# Fitting a helical minibinder to RsfS

The surface in question on ribosomal silencing factor RsfS is a stretch of beta sheet bordered by loops and a helical segment. Aromatic and aliphatic side chains make up much of it, with charged residues and polar loops alongside. A 68-residue minibinder covers this patch using two helices.

Target sequence: MDKLIETIVSAIEDKKGKNIVSLDLSGFDGAICSHFVVCNADSTTQVCAIAAEIEEKVFEKLGEKVWRIEGQQNGVWVAMDYVDVVVHIFQTELRSFYKLEELWADAPLVKYEYEE

Starting binder: MSKVEMLKEALKELDDAYFEAADAVKNNLKLRQEITRAIFMFLRIKYFLLKLLKEAEAAEASGLEDNQ

Co-folded model of the target and the binder:
């Protein structure tokens, strides 16, 4: 679990993804997955690049293939389903518009430092 | 109404429905979990409409009135 999230976060950082957080959903009875990882980028091209890097790095380091992806070819809001972890990559303006994190505001949240 | 305008309105209606549904369920844990599962379906619809919109815009730019 921690290795999957760490690998995802590392891939996001490599492509300069912003405002990376994880939400721990595992404490809610009947949870579909254990975590969300959420980030944003300023362009649809950058969002798509982040998604591609996550898929490549997770497969290279952990041998895990993404279960399903939605939004990959547009880059507005890409969701990547790794079964236990779902990654949400937003174009910056849409993250504040959809407010996914407010829907889960009572979930434990971890913020990740942005590094080069 | 043009195809481009109809698709833009459909996208706006879809976004409005998402926002209203998310706000309506935020105080109900069971419904929040159900909407989590529905997010992939919502994105599938949104992505498909956005793809159609880009194709319709490209067709208008190239001077085509109708597809074959």
């Amino acid at each position: 679990m921690d290795k999957l999230i760490e690998t995802i976060v590392s891939a996001i950082e490599d492509k300069k993804g912003k405002n990376i957080v994880s939400l721990d959903l595992s404490g809610f009875d009947g949870a579909i997955c254990s975590h969300f990882v959420v980030c944003n980028a300023d362009s649809t091209t950058q969002v798509c690049a982040i998604a591609a890097e996550i898929e490549e790095k997770v497969f290279e380091k952990l041998g895990e293939k993404v279960w399903r992806i939605e939004g990959q070819q547009n880059g507005v809001w890409v969701a990547m389903d790794y079964v236990d972890v779902v990654v949400h990559i937003f174009q910056t303006e849409l993250r504040s518009f959809y407010k996914l994190e407010e829907l889960w505001a009572d979930a434990p949240l971890v913020k990740y430092e942005y590094e080069e | 109404m043009s195809k481009v305008e109809m698709l833009k309105e459909a996208l706006k209606e879809l976004d409005d429905a998402y926002f209203e549904a998310a706000d309506a369920v935020k105080n109900n844990l069971k419904l929040r979990q159900e909407i989590t599962r529905a997010i992939f379906m919502f994105l599938r619809i949104k992505y498909f409409l956005l793809k159609l919109l880009k194709e319709a815009e490209a067709a208008e730019a190239s001077g085509l009135e109708d597809n074959q």

The binder's second helix supplies most of the contacts, running from target F28 and W104, across the sheet at W77, to the loop containing N74. Its first helix leans mainly on target Y98.

All structures and outcomes here come from comparing computer predictions, and none is a measurement. Each design makes one or more replacements in the incumbent, the best binder so far.

## 1. L43R

Binder L43, on the second helix, rests against target W77. Replacing it with arginine is predicted to impair binding. The variant has no reliable placement on the target, so its contacts are unknown, but a charged group probably suits this aromatic neighborhood less well than leucine does.

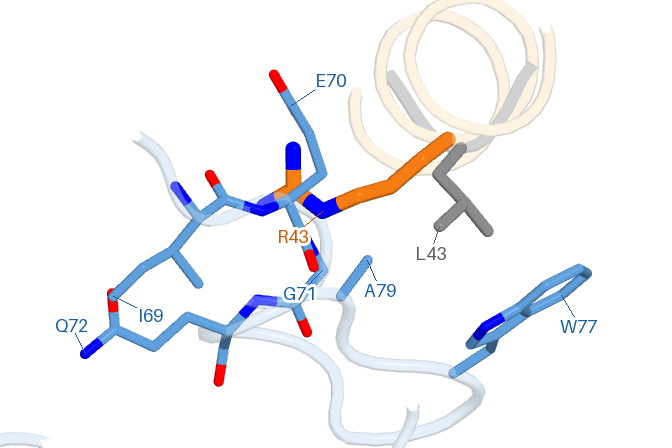
L43R overlaid on the incumbent's pose, with the old side chain gray, the new one orange, and target residues including E70, W77 and A79 blue. In every panel, a dashed line is a polar contact in that particular model; only those that persist from model to model count as bonds in the text.

## 2. K46A

One turn further along, binder K46 lies against target Y98 and hydrogen bonds to it. The alanine version is a poorer predicted binder. Its position is uncertain, though a likely explanation is that a methyl group offers neither lysine's reach nor its hydrogen bond donor.

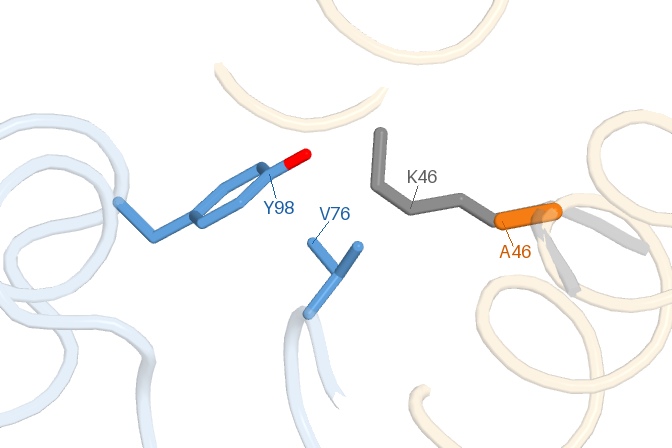
K46A overlaid on the incumbent's pose, beside target V76 and Y98.

## 3. F19V, I39V, L43E and Y47E

Binder F19 grazes target F97, I39 and L43 both touch target W77, and Y47 rests on the target loop at G71 and N74. Together, the four replacements are computed to be unfavorable, and no dependable complex emerges. Reduced hydrophobic cover for W77 may contribute, but the individual effects cannot be separated.

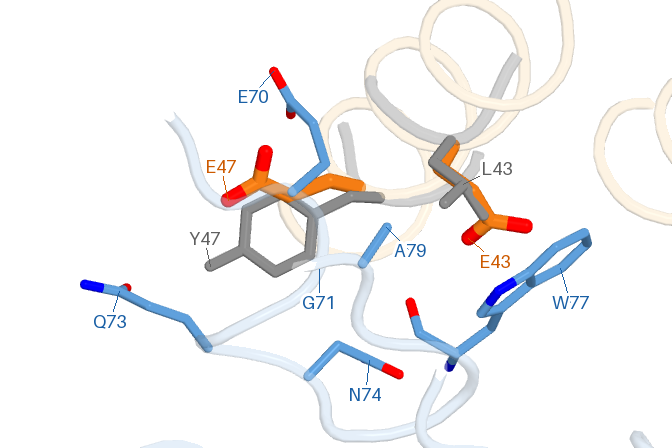
L43E and Y47E overlaid on the incumbent's pose, near target E70, N74 and W77.

## 4. R32V, F40Y, F42N and L50K

Binder R32 touches target L103 and W104 and pairs with D106, while F40 sits on the sheet around target A79 and V86. Binder F42 spans target W77 and Y98, and L50 just reaches N74.

This design is a far poorer predicted binder, with no settled orientation. Giving up the ring at 42 and the salt bridge at 32 could both be costly.

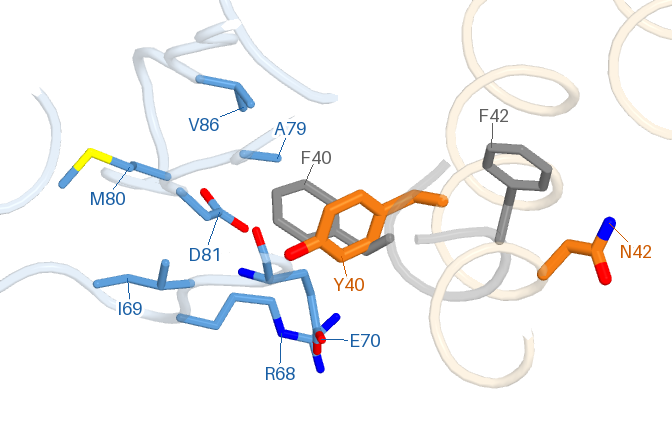
F40Y and F42N overlaid on the incumbent's pose, with target R68, E70, A79, D81 and V86.

## 5. R32L, Q33F, F40R and L43I

Binder R32 and Q33 hydrogen bond to the target backbone at L103 and D29, respectively, while F40 and L43 lie on the sheet. The combination is predicted to impair binding. Its contacts cannot be assigned with confidence, although leucine and phenylalanine side chains have no way to keep those hydrogen bonds.

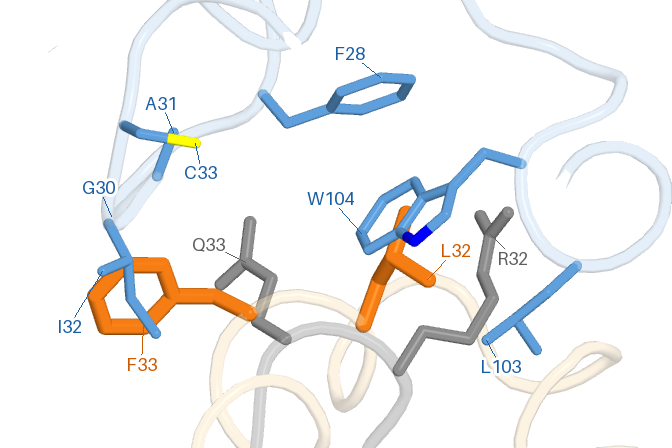
Q33F and R32L overlaid on the incumbent's pose, near target F28, I32, L103 and W104.

## 6. D15V, Y18F, L43N and L50Y

On the first helix, binder D15 and Y18 hydrogen bond to target Y98, the latter through the target's backbone. Binder L43 touches W77, and L50 brushes N74 of the target.

These replacements are computed to be unfavorable, leaving the starting sequence as the incumbent. The modelled complex is unreliable, but lost polar partners for Y98 and a polar residue beside W77 are plausible causes.

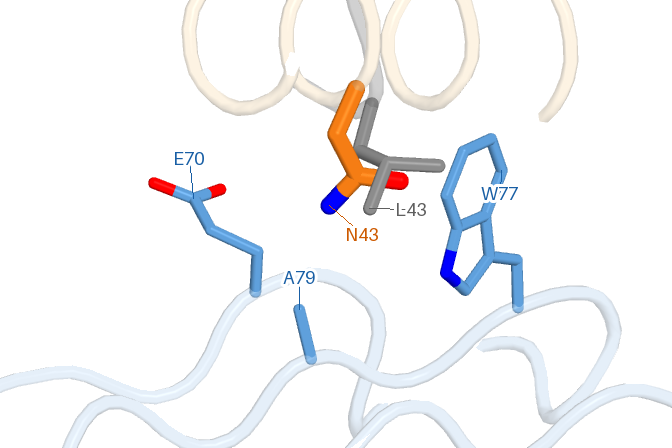
L43N with target E70, W77 and A79.

## 7. Y47D

Binder Y47 lays its ring against target G71 and N74. Aspartate here is predicted to improve binding greatly, and this design becomes the incumbent.

D47 hydrogen bonds to the backbone of target G71, Q73 and N74, and to the N74 side chain. Loops often expose backbone NH groups, which a compact carboxylate can engage together, and that probably explains the gain. Contacts shift elsewhere too, with binder A22 reaching target L103 and binder L43 reaching A79.

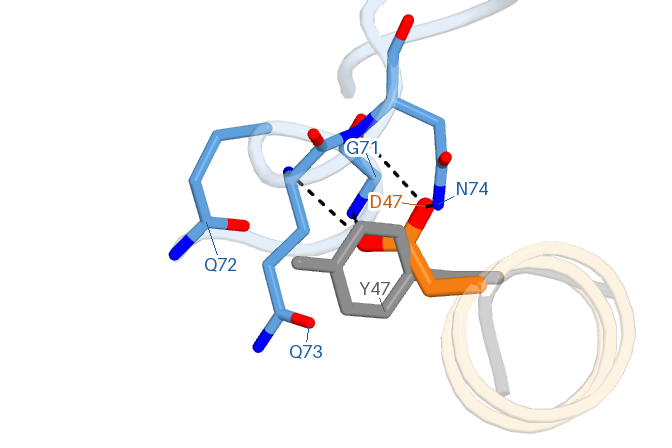
Y47D beside target G71, Q72, Q73 and N74.

## 8. F40R

Binder F40 covers target A79, M80 and V86, amid the charged R68, E70 and D81. An arginine in its place is computed to be strongly unfavorable.

R40 forms a salt bridge with D81, but it leaves the nonpolar residues and brings its positive charge close to target R68. Despite its charged rim, this site appears to value a hydrophobic ring over an ion pair.

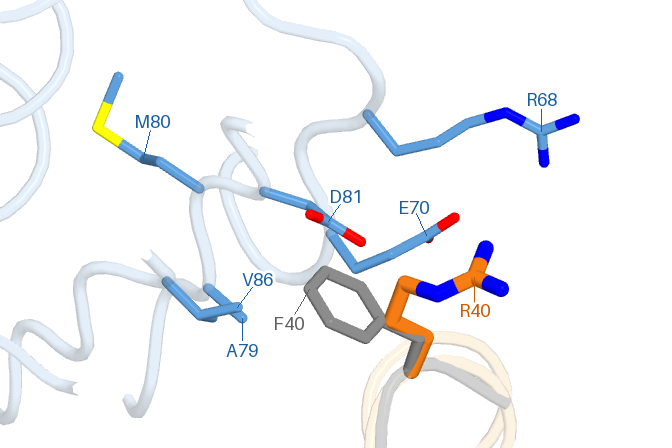
F40R among target R68, E70, A79, M80, D81 and V86.

## 9. K51T

A turn beyond D47, binder K51 makes only glancing contact with target N74. Threonine gives a better predicted binder, and the new incumbent carries both Y47D and K51T.

T51 rests against target Q73 and hydrogen bonds to both Q73 and N74. Its short side chain seems to hold a hydroxyl at a useful distance from the loop, which the long, flexible lysine hardly engages.

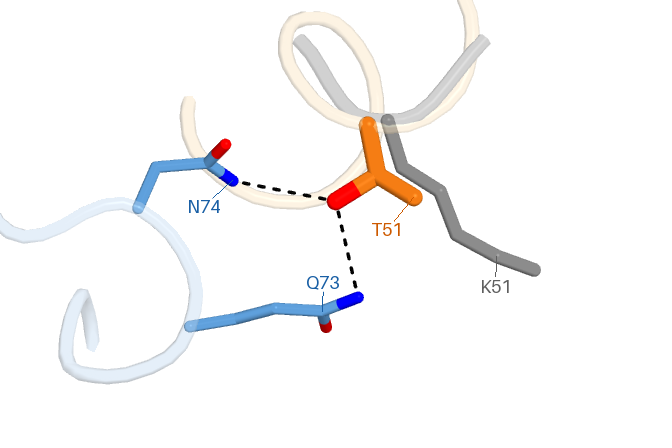
K51T next to target Q73 and N74.

## 10. D15G, A22Y, R37L and R44Q

Binder D15 hydrogen bonds to target Y98, while A22, R37 and R44 touch target L103, I32 and E70, respectively. This set is predicted to impair binding severely.

G15 has no consistent target contact, whereas L37 and Q44 keep their neighbors and Y22 adds hydrogen bonds to the backbone of target K99 and L103. Possible costs include the missing bond to Y98, glycine's tendency to loosen helices, and the removal of a positive charge beside E70.

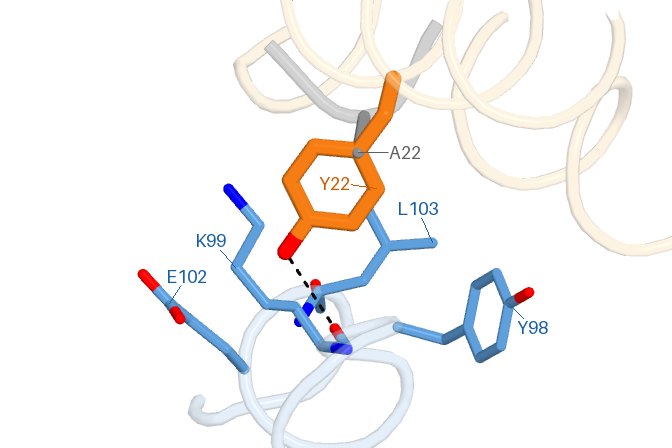
A22Y with target Y98, K99, E102 and L103.

## 11. L43V

In the incumbent, binder L43 touches target E70, W77 and A79. Shortening it to valine leaves predicted binding about the same, so leucine stays. V43 keeps E70 and W77 but no longer reaches A79, suggesting that this last contact is dispensable.

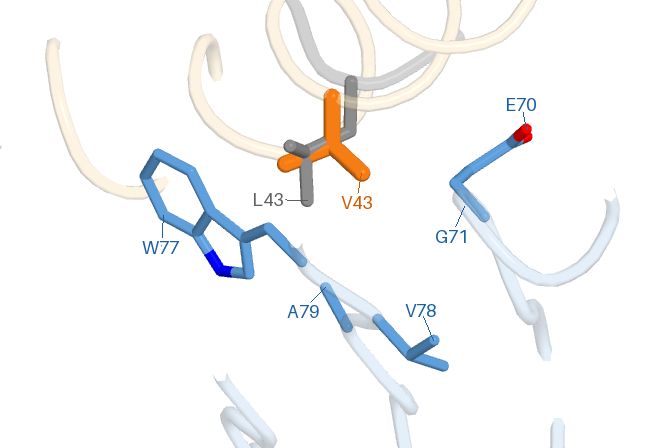
L43V near target E70, W77 and A79.

## 12. L43F

The same leucine, set among target E70, W77 and A79, now becomes phenylalanine. The result is a much poorer predicted binder.

F43 retains W77 and A79 and trades E70 for target H88. Meanwhile, binder I39 loses H88 and binder F40 loses target M80. The larger ring may displace its neighbors, so size seems to matter here alongside hydrophobicity.

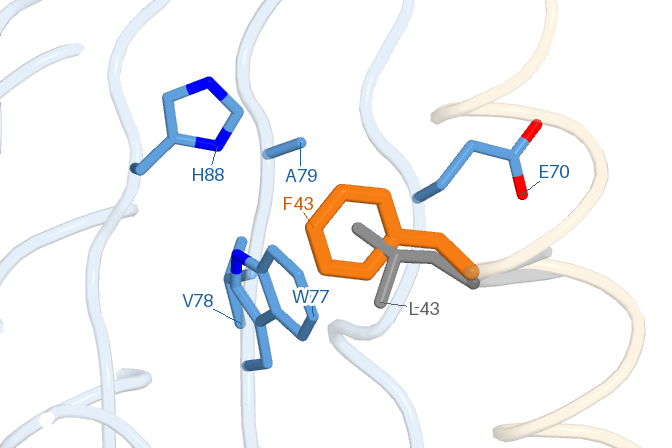
L43F with target E70, W77, A79 and H88.

## 13. A22Y

Binder A22, which touches target L103, becomes tyrosine with no accompanying replacement. The change is computed to be roughly neutral, and the incumbent stands.

Y22 again hydrogen bonds to the backbone of target K99 and L103, while L103 gains binder R32 as a neighbor and loses binder I35. The contacts do not explain why the added bonds bring no benefit. The result does suggest that the loss in design 10 involves its other replacements.

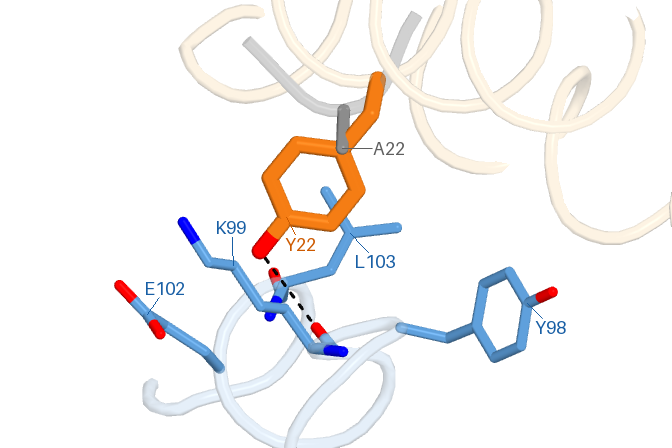
A22Y beside target K99 and L103, with Y98 and E102 nearby.

## 14. A22Y, R32K, M41D and L43I

Binder A22 touches target L103, and R32 bonds to that residue's backbone while pairing with target D106. Binder M41 has no lasting contact, and L43 meets target E70, W77 and A79. Together the replacements are predicted to improve binding, and all four enter the incumbent.

D41 forms a salt bridge with target R68, and Y22 makes its backbone hydrogen bonds. K32 keeps L103 and W104 but gives up D106, while I43 keeps E70 and W77. The new salt bridge is an appealing explanation, especially with binder R44 now close to the similarly charged R68, but no design tests M41D alone.

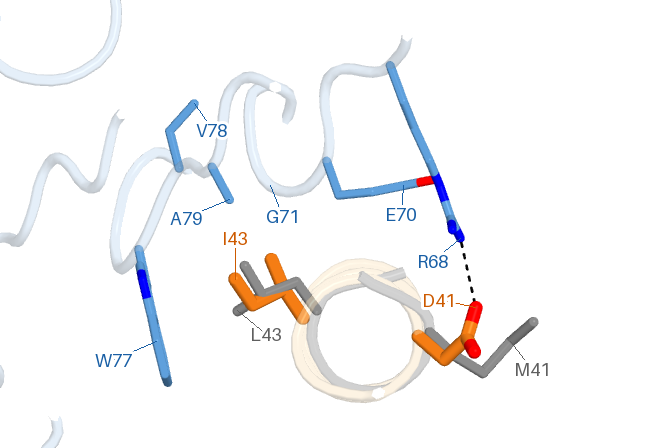
L43I and M41D with target R68, E70, W77 and A79.

## 15. Y22E

Binder Y22 lies along target K99 and L103, hydrogen bonding to the backbone of each. Glutamate here is computed to be unfavorable.

E22 retains only its packing against L103, and binder Y18 loses its bond to the target Y98 backbone. Since alanine and tyrosine fare alike in design 13, the cost may come from placing a charge beside a leucine, or from disturbing Y18, more than from losing the tyrosine's bonds.

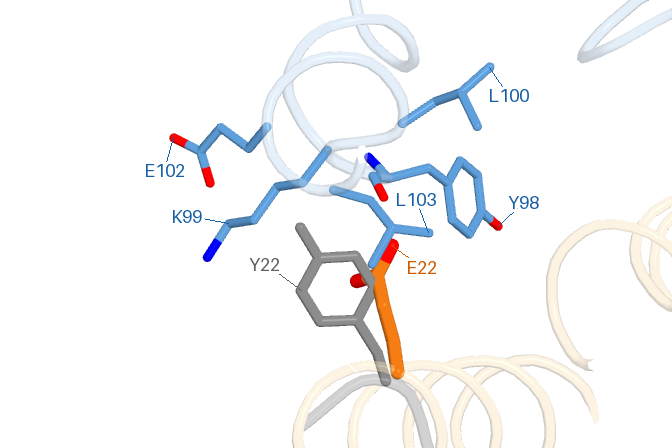
Y22E near target Y98, K99, E102 and L103.

## 16. I39L, F40H, F42L and D47E

Binder I39 and F42 touch target W77, with F42 also reaching Y98. Binder F40 covers its site on the sheet, and D47 grips the target's N74 loop. This design is a far poorer predicted binder and is set aside.

H40 loses target M80 and V86, and L42 loses Y98. L39 keeps W77 and adds L100, while E47 preserves most of the loop bonds. Thinner aromatic packing is a likely cause, though no single replacement can be blamed.

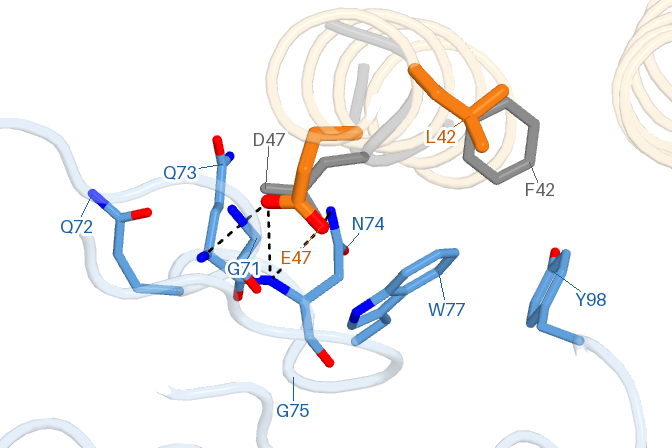
D47E and F42L with target G71, Q73, N74, W77 and Y98.

## The resulting binder

Design 14 is the best overall and a far better predicted binder than the start. It carries A22Y, R32K, M41D, L43I, Y47D and K51T.

Final sequence: MSKVEMLKEALKELDDAYFEAYDAVKNNLKLKQEITRAIFDFIRIKDFLLTLLKEAEAAEASGLEDNQ

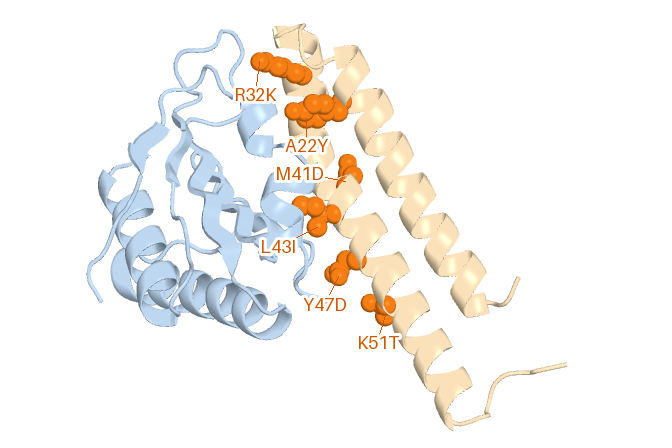
The final complex, with the target pale blue, the binder pale orange, and side chains that differ from the start as orange spheres.

## What RsfS wants from a binder

The predictions favor a hydrophobic center on the second helix. Binder F40 covers target A79, M80 and V86, while I39, F42 and residue 43 surround target W77. Position 43 suits a modest aliphatic side chain: leucine and valine fare alike, and isoleucine appears in the best design.

At the target's Q73 and N74 loop, they favor short polar side chains. Aspartate at 47 gives the largest isolated gain, and threonine at 51 adds to it. They also favor keeping binder K46 against target Y98, which D15 and Y18 hydrogen bond to as well.

Near target L103 and W104, the best design uses Y22, L29, K32, Q33 and T36, although tyrosine at 22 brings no clear gain alone. An acidic residue at 41, facing target R68, is supported only as part of a combination.

The predictions argue against arginine at 40 or 43, phenylalanine at 43, alanine at 46 and glutamate at 22. Above all, they favor preserving the central nonpolar packing while adding polar contacts around its edge.